# A nanobody against a mussel TIR domain

The target was a TIR domain-containing protein from *Mytilus coruscus*.

Target sequence: MRRMYRHYRKLQDETTSYEFDAFVVYSSNDTTLVKDTLVQFLEKDNDFKLCLHQRDFRAGENIVDNIIDAICKSREVVIVITQEYLDSQWGKFEIDMSRMQLHQRNKNMLILIMLEDISYQRMPDSLKHIWQGIICLEIDENLFQLNIIDQNSMFGKRLFESLKT

Starting nanobody, numbered sequentially along the chain: QVQLVESGGGLVQAGASLRLSCAASGSTVYVSNPSLGWYRQAPGKQRELVAAIKRFDEETNYADSVKGRFTISRDRAKNMVYLQMNSLKPEDTAVYYCNFREKFLDDLEESWGQGTQVTVSS

Modelled complex:
Amino acid sequence: MRRMYRHYRKLQDETTSYEFDAFVVYSSNDTTLVKDTLVQFLEKDNDFKLCLHQRDFRAGENIVDNIIDAICKSREVVIVITQEYLDSQWGKFEIDMSRMQLHQRNKNMLILIMLEDISYQRMPDSLKHIWQGIICLEIDENLFQLNIIDQNSMFGKRLFESLKT
Amino acid sequence: QVQLVESGGGLVQAGASLRLSCAASGSTVYVSNPSLGWYRQAPGKQRELVAAIKRFDEETNYADSVKGRFTISRDRAKNMVYLQMNSLKPEDTAVYYCNFREKFLDDLEESWGQGTQVTVSS
Repeated sequence: MRRMYRHYRKLQDETTSYEFDAFVVYSSNDTTLVKDTLVQFLEKDNDFKLCLHQRDFRAGENIVDNIIDAICKSREVVIVITQEYLDSQWGKFEIDMSRMQLHQRNKNMLILIMLEDISYQRMPDSLKHIWQGIICLEIDENLFQLNIIDQNSMFGKRLFESLKT
Repeated sequence: QVQLVESGGGLVQAGASLRLSCAASGSTVYVSNPSLGWYRQAPGKQRELVAAIKRFDEETNYADSVKGRFTISRDRAKNMVYLQMNSLKPEDTAVYYCNFREKFLDDLEESWGQGTQVTVSS
């Protein structure tokens, strides 16, 4: 506890230079769809630097340390929300660690991309408590399944603006 | 841009009820907790808030003049917001506008409907 508190204070005092523009997290069952849409749009089309678990985590290291490191080295955390993600062991940990970092930075760093219509009552309490301070983008799943994020669409524009600077 | 279409206005007697509906369509990208609501404008007066509801947590806000008489509600699946107006008074006569309001980053963005006339005769 004291070690974690000291770590959070240090981050509050540092510059805003980050190794990654965003750490992108999602359920493993959505990997292909998300990579074909989000990686294409954010990395290939718009030159953002992304950190992805399946691509960028160091082999042989503790998964918890990799998650904490990715969150700390990323300016934003982009969470692709499905019920499966919310039910996952690592999803809950990633949300909790992102909440701690948001509190330490005293700045919104969470961007939620809602792939499913999840009601307020089904959302975990950890997200409910910070909902006013996060960006939540909803997308028509048919558009997402076509593997196209249009730069000129409202979704594309807002996703880009959420990660810019 | 969100497009808003109101319906349900009309001419009624004092003490009657009306239900206004607002359909939202167009771009469906929402920021964390936007506000949907109703404003009204009587001739020669400023547009004033009547009732609003937050999209995510459904927190409501009412003007003092309508508390206990008007109820705002929504249908999330149909992307609709409703204003149930009971015990209507002649001073409720106005054009009622549906409003969508959100803050994205530091920018306030708003959309307005074209309005629906409510007339309450004594």

All structures and binding outcomes here were computed, not measured.

## CDR1 along the target's strand

The first candidate, T28F/N33D in the nanobody's CDR1, came out ahead of the starting design in the prediction. T28 had only grazed the target's E138, whereas F28 lay against it and formed a backbone hydrogen bond with it. D33 gave up N33's contact with the target's W131. The pose shifted, and the nanobody's Y30 gained hydrogen bonds to the target's C136 backbone and to E138. Closer pairing with this strand may explain the gain. Both swaps were kept.

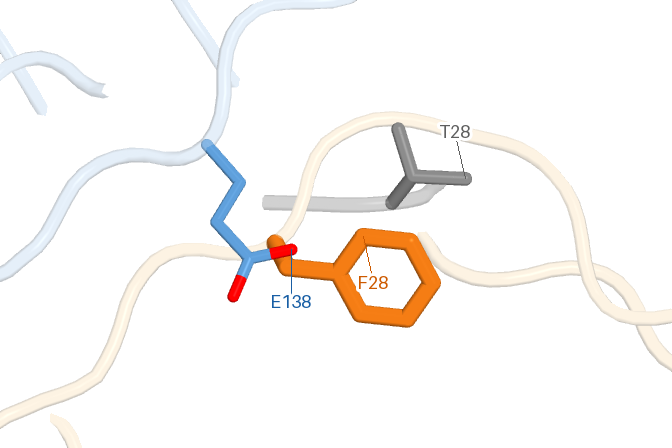
T28F beside the target's E138, with the old side chain gray, the new one orange and target residues blue. The close-ups each come from a single predicted structure, whose polar contacts are dashed; the text counts only contacts that most of the models share.

S27G/V29D was predicted to bind far more weakly than the best design so far, and could not be placed reliably on the target. S27 had rested on the target's F155, and V29 on L137 and R158. Burying a charge beside leucine is probably costly, and glycine may have loosened the loop.

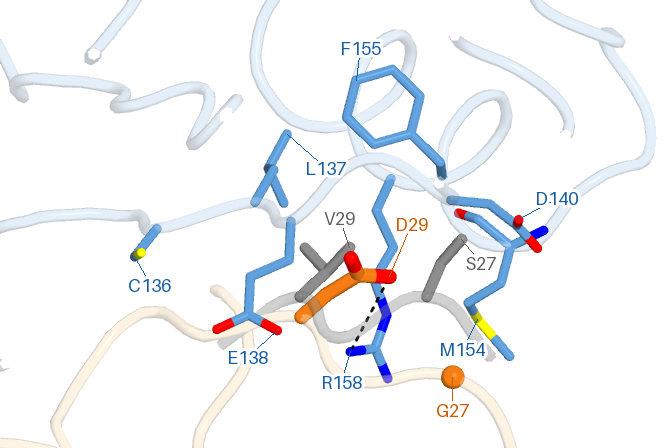
V29D and S27G near the target's L137, F155 and R158.

Y30A/E102P also fell far behind in the prediction, with no dependable binding mode. Alanine removed the ring that had lain on the target's C136 and E138, while proline in CDR3 removed the charge that had paired with its R158.

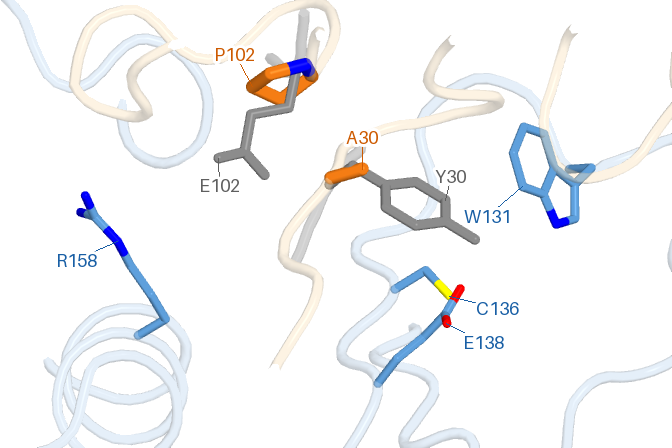
Y30A and E102P with the target's W131, C136, E138 and R158.

V31M/F56Y scored about level with the best design so far and was not kept. M31 touched the target's I135, where V31 had touched G133. In CDR2, Y56 stayed on the target's Y120 and W131 but traded M123 for a hydrogen bond to E138. These exchanges may have balanced out.

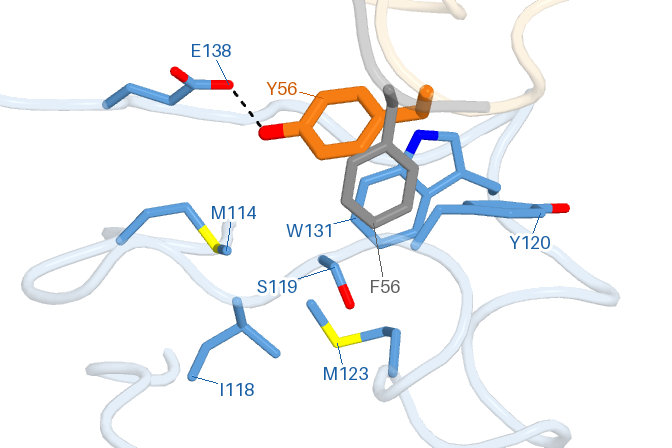
F56Y among the target's Y120, M123, W131 and E138.

Y30F/V31D scored below the best design so far, and its placement was uncertain. Phenylalanine lacks the hydroxyl with which Y30 could bond to the target's E138, and aspartate put a charge where valine had rested on G133. Either could have been responsible.

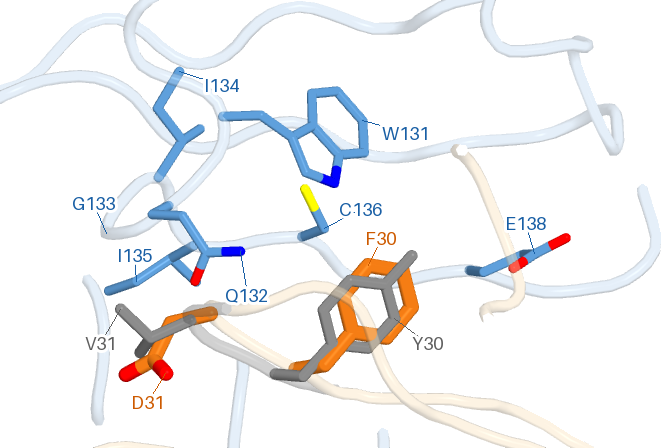
Y30F and V31D along the target's G133, I135, C136 and E138.

## The target's charged side chains

With V29T/E102Y, the nanobody was predicted to bind far more tightly, and both swaps were carried forward. Like valine, T29 lay against the target's L137 and R158, but its hydrogen bond to R158 now came from the side chain instead of the backbone. Threonine may suit this half-polar site because it adds a hydroxyl to valine's branched shape. Y102 only brushed R158, so E102's salt bridge was evidently dispensable here. The nanobody's F104 also settled onto the target's I135 and L137, and S27 onto M154. Neither swap could be credited alone.

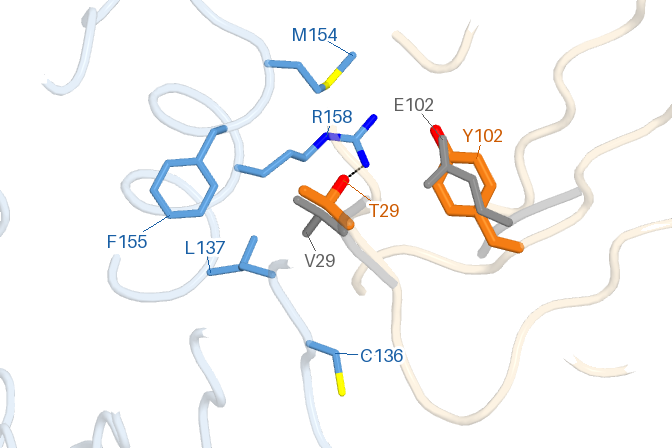
V29T and E102Y near the target's L137, M154 and R158.

The CDR2 pair R55Y/D57N came out far behind this new best design in the prediction, and yielded no trustworthy complex. R55 had formed a salt bridge with the target's E138, which tyrosine cannot do, and D57 had leaned on Y120. Losing the charge pair was a plausible cause, though not an isolated one.

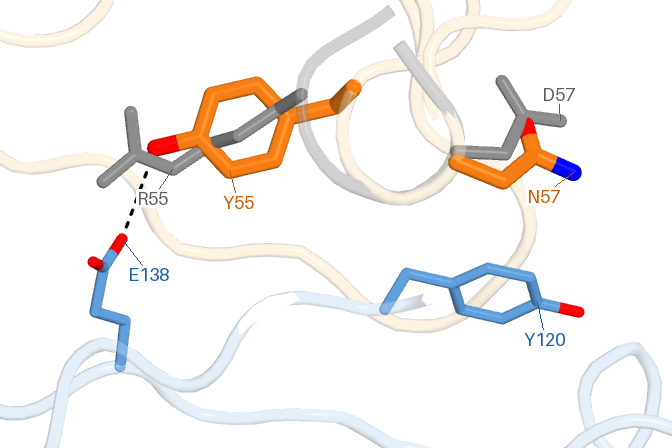
D57N and R55Y with the target's Y120 and E138.

## Backbone pairing from W131 to E138

F28Y/S32V scored far below the best design so far. Y28 preserved the contacts with the target's E138. S32, however, had touched Q132 and hydrogen-bonded to W131, G133 and I134, while V32 merely skimmed the target's R2. Bulkier and lacking a hydroxyl, valine probably could not sit in that polar niche.

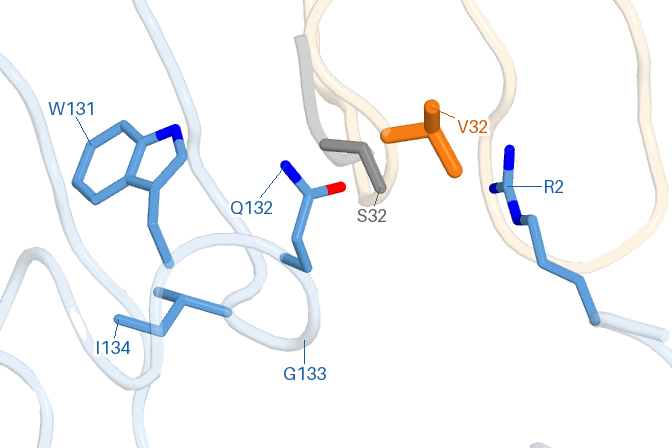
S32V with the target's R2, W131, Q132, G133 and I134.

Predicted binding was also far weaker for F28Y/Y30F, whose position on the target remained unresolved. The swaps effectively moved a hydroxyl from position 30 to 28, probably sacrificing Y30's side-chain hydrogen bond to the target's E138.

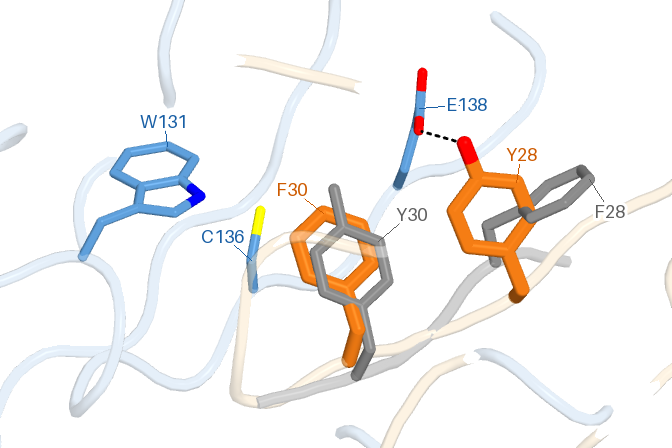
Y30F and F28Y near the target's W131, C136 and E138.

V31D/E109V landed far behind in the prediction. D31 made a backbone hydrogen bond with the target's G133 but lost valine's contact with I135, a poor partner for a charge. In CDR3, V109 gave up E109's salt bridge to the target's R158. The pose shifted, and the nanobody's S32 lost its backbone bonds to W131 and I134, losses that new contacts elsewhere apparently did not offset.

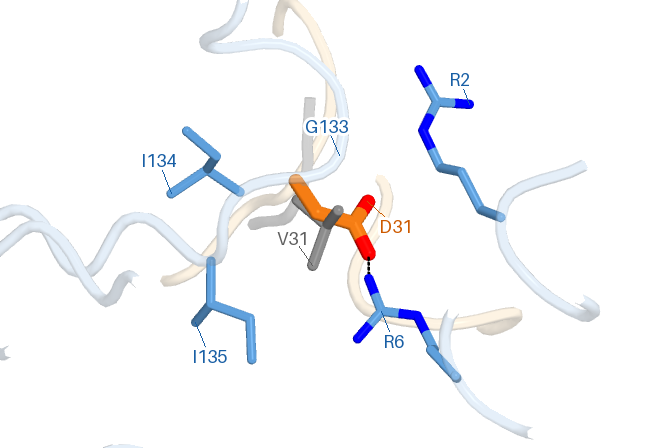
V31D near the target's G133, I134 and I135.

F28L/D57N was predicted to bind far more weakly, although L28 still met the target's E138 and N57 still met Y120. The local contacts did not explain this. Farther away, the nanobody's S27 left M154 and S32 again lost its backbone bonds, suggesting that CDR1 sat less well.

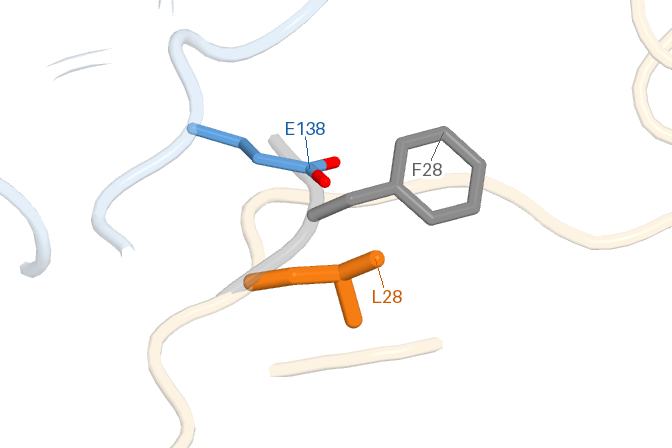
F28L beside the target's E138.

Y30W/Y102F likewise scored far below the best design so far. W30 kept the backbone bond to the target's C136, but touched W131 instead of E138, while F102 lay more fully against R158. The nanobody's V31 lost I135, and S32 lost its backbone bonds. The larger ring at 30 may have displaced its neighbours.

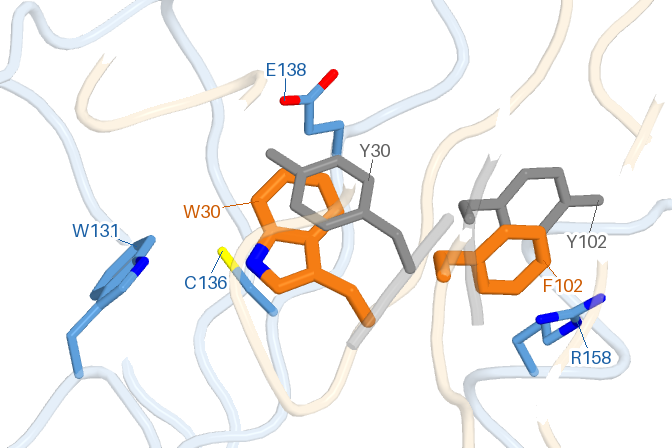
Y30W and Y102F with the target's W131, C136, E138 and R158.

## The aromatic patch and the CDR1 flanks

D33H/D57F came out far behind in the prediction and could not be docked with any certainty. D33 had only grazed the target's W131, and D57 had rested on Y120. Both swaps replaced a small acid with a ring, so crowding or the change in charge may have mattered.

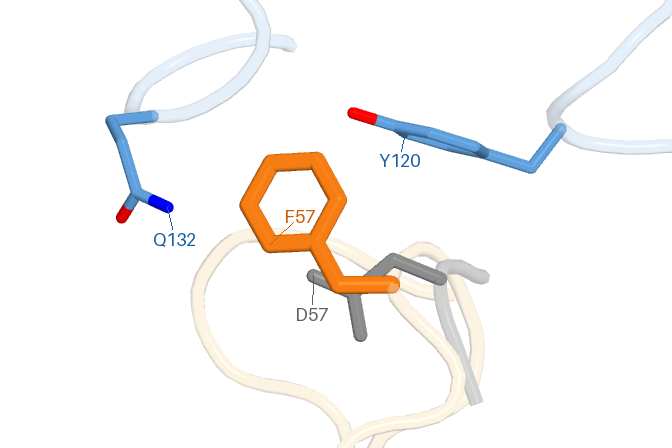
D57F, laid onto the earlier design's pose, near the target's Y120 and Q132.

F28T/D33N, which restored the starting residues, was predicted to bind far more weakly. T28 hydrogen-bonded to the target's E138 but lacked the ring's packing, and N33 made no lasting contact. The nanobody's S32 lost its bond to I134, and F104 left L137. The F28 and D33 pair thus still appeared to matter.

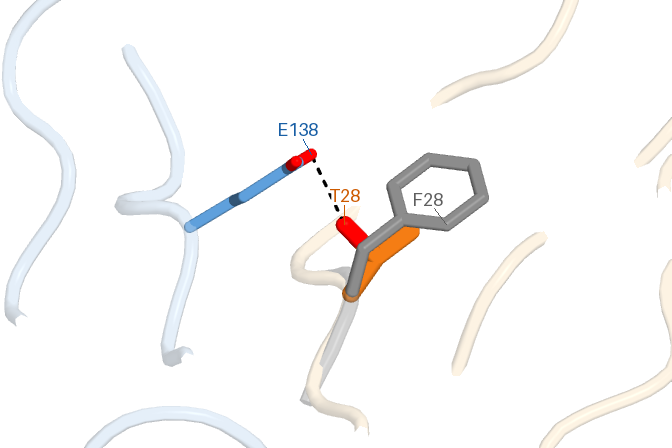
F28T beside the target's E138.

D57T/R101G scored above the best design so far and was kept. T57 rested on the target's Y120 as aspartate had, and position 101 in CDR3 had no persistent target contact before or after. The contacts therefore did not explain the gain, or show which swap supplied it.

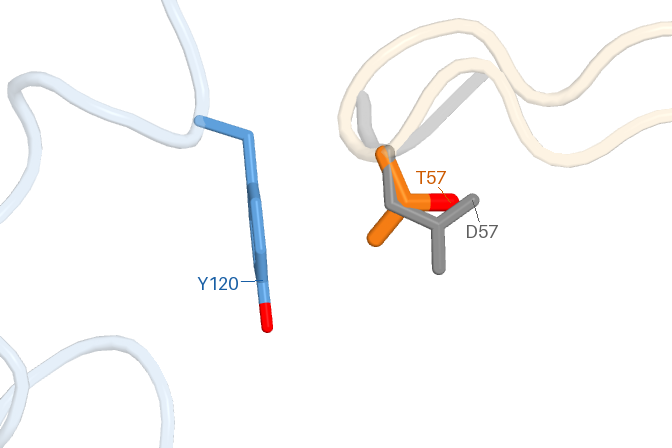
D57T beside the target's Y120.

## What this target wants from a binder

The best design overall carried T28F/V29T/N33D/D57T/R101G/E102Y. It was predicted to bind far more tightly than the start, with a confidently modelled interface.

Final sequence: QVQLVESGGGLVQAGASLRLSCAASGSFTYVSDPSLGWYRQAPGKQRELVAAIKRFTEETNYADSVKGRFTISRDRAKNMVYLQMNSLKPEDTAVYYCNFGYKFLDDLEESWGQGTQVTVSS

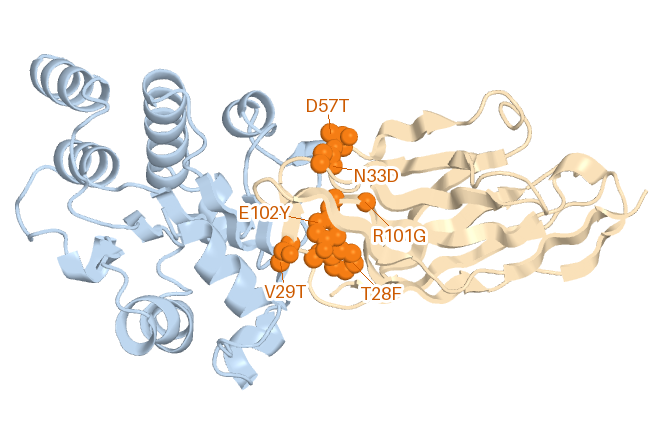
The final complex, with the target pale blue, the nanobody pale orange and side chains that differ from the start as orange spheres.

The predictions favored a CDR1 paired through its backbone with the target's I134, C136 and E138. The preferred side chains were phenylalanine at 28, threonine at 29 against L137 and R158, tyrosine at 30 bonding to E138, a nonpolar residue at 31 over I135, and a small serine at 32. D33 and Y102 accompanied gains despite making little contact.

Around that loop, the favored design set an aromatic residue at 56 on the target's Y120, M123 and W131, threonine at 57 on Y120, and F104 on I135, L137 and R158. The nanobody's R55, R76 and E109 formed salt bridges with the target's E138, D117 and R158, respectively.

The predictions disfavored candidates with aspartate at 29 or 31, valine at 32, asparagine or phenylalanine at 57, or any tested replacement of F28, Y30, R55 or E109. Because every swap came with a partner, these preferences remain inferences from pairs.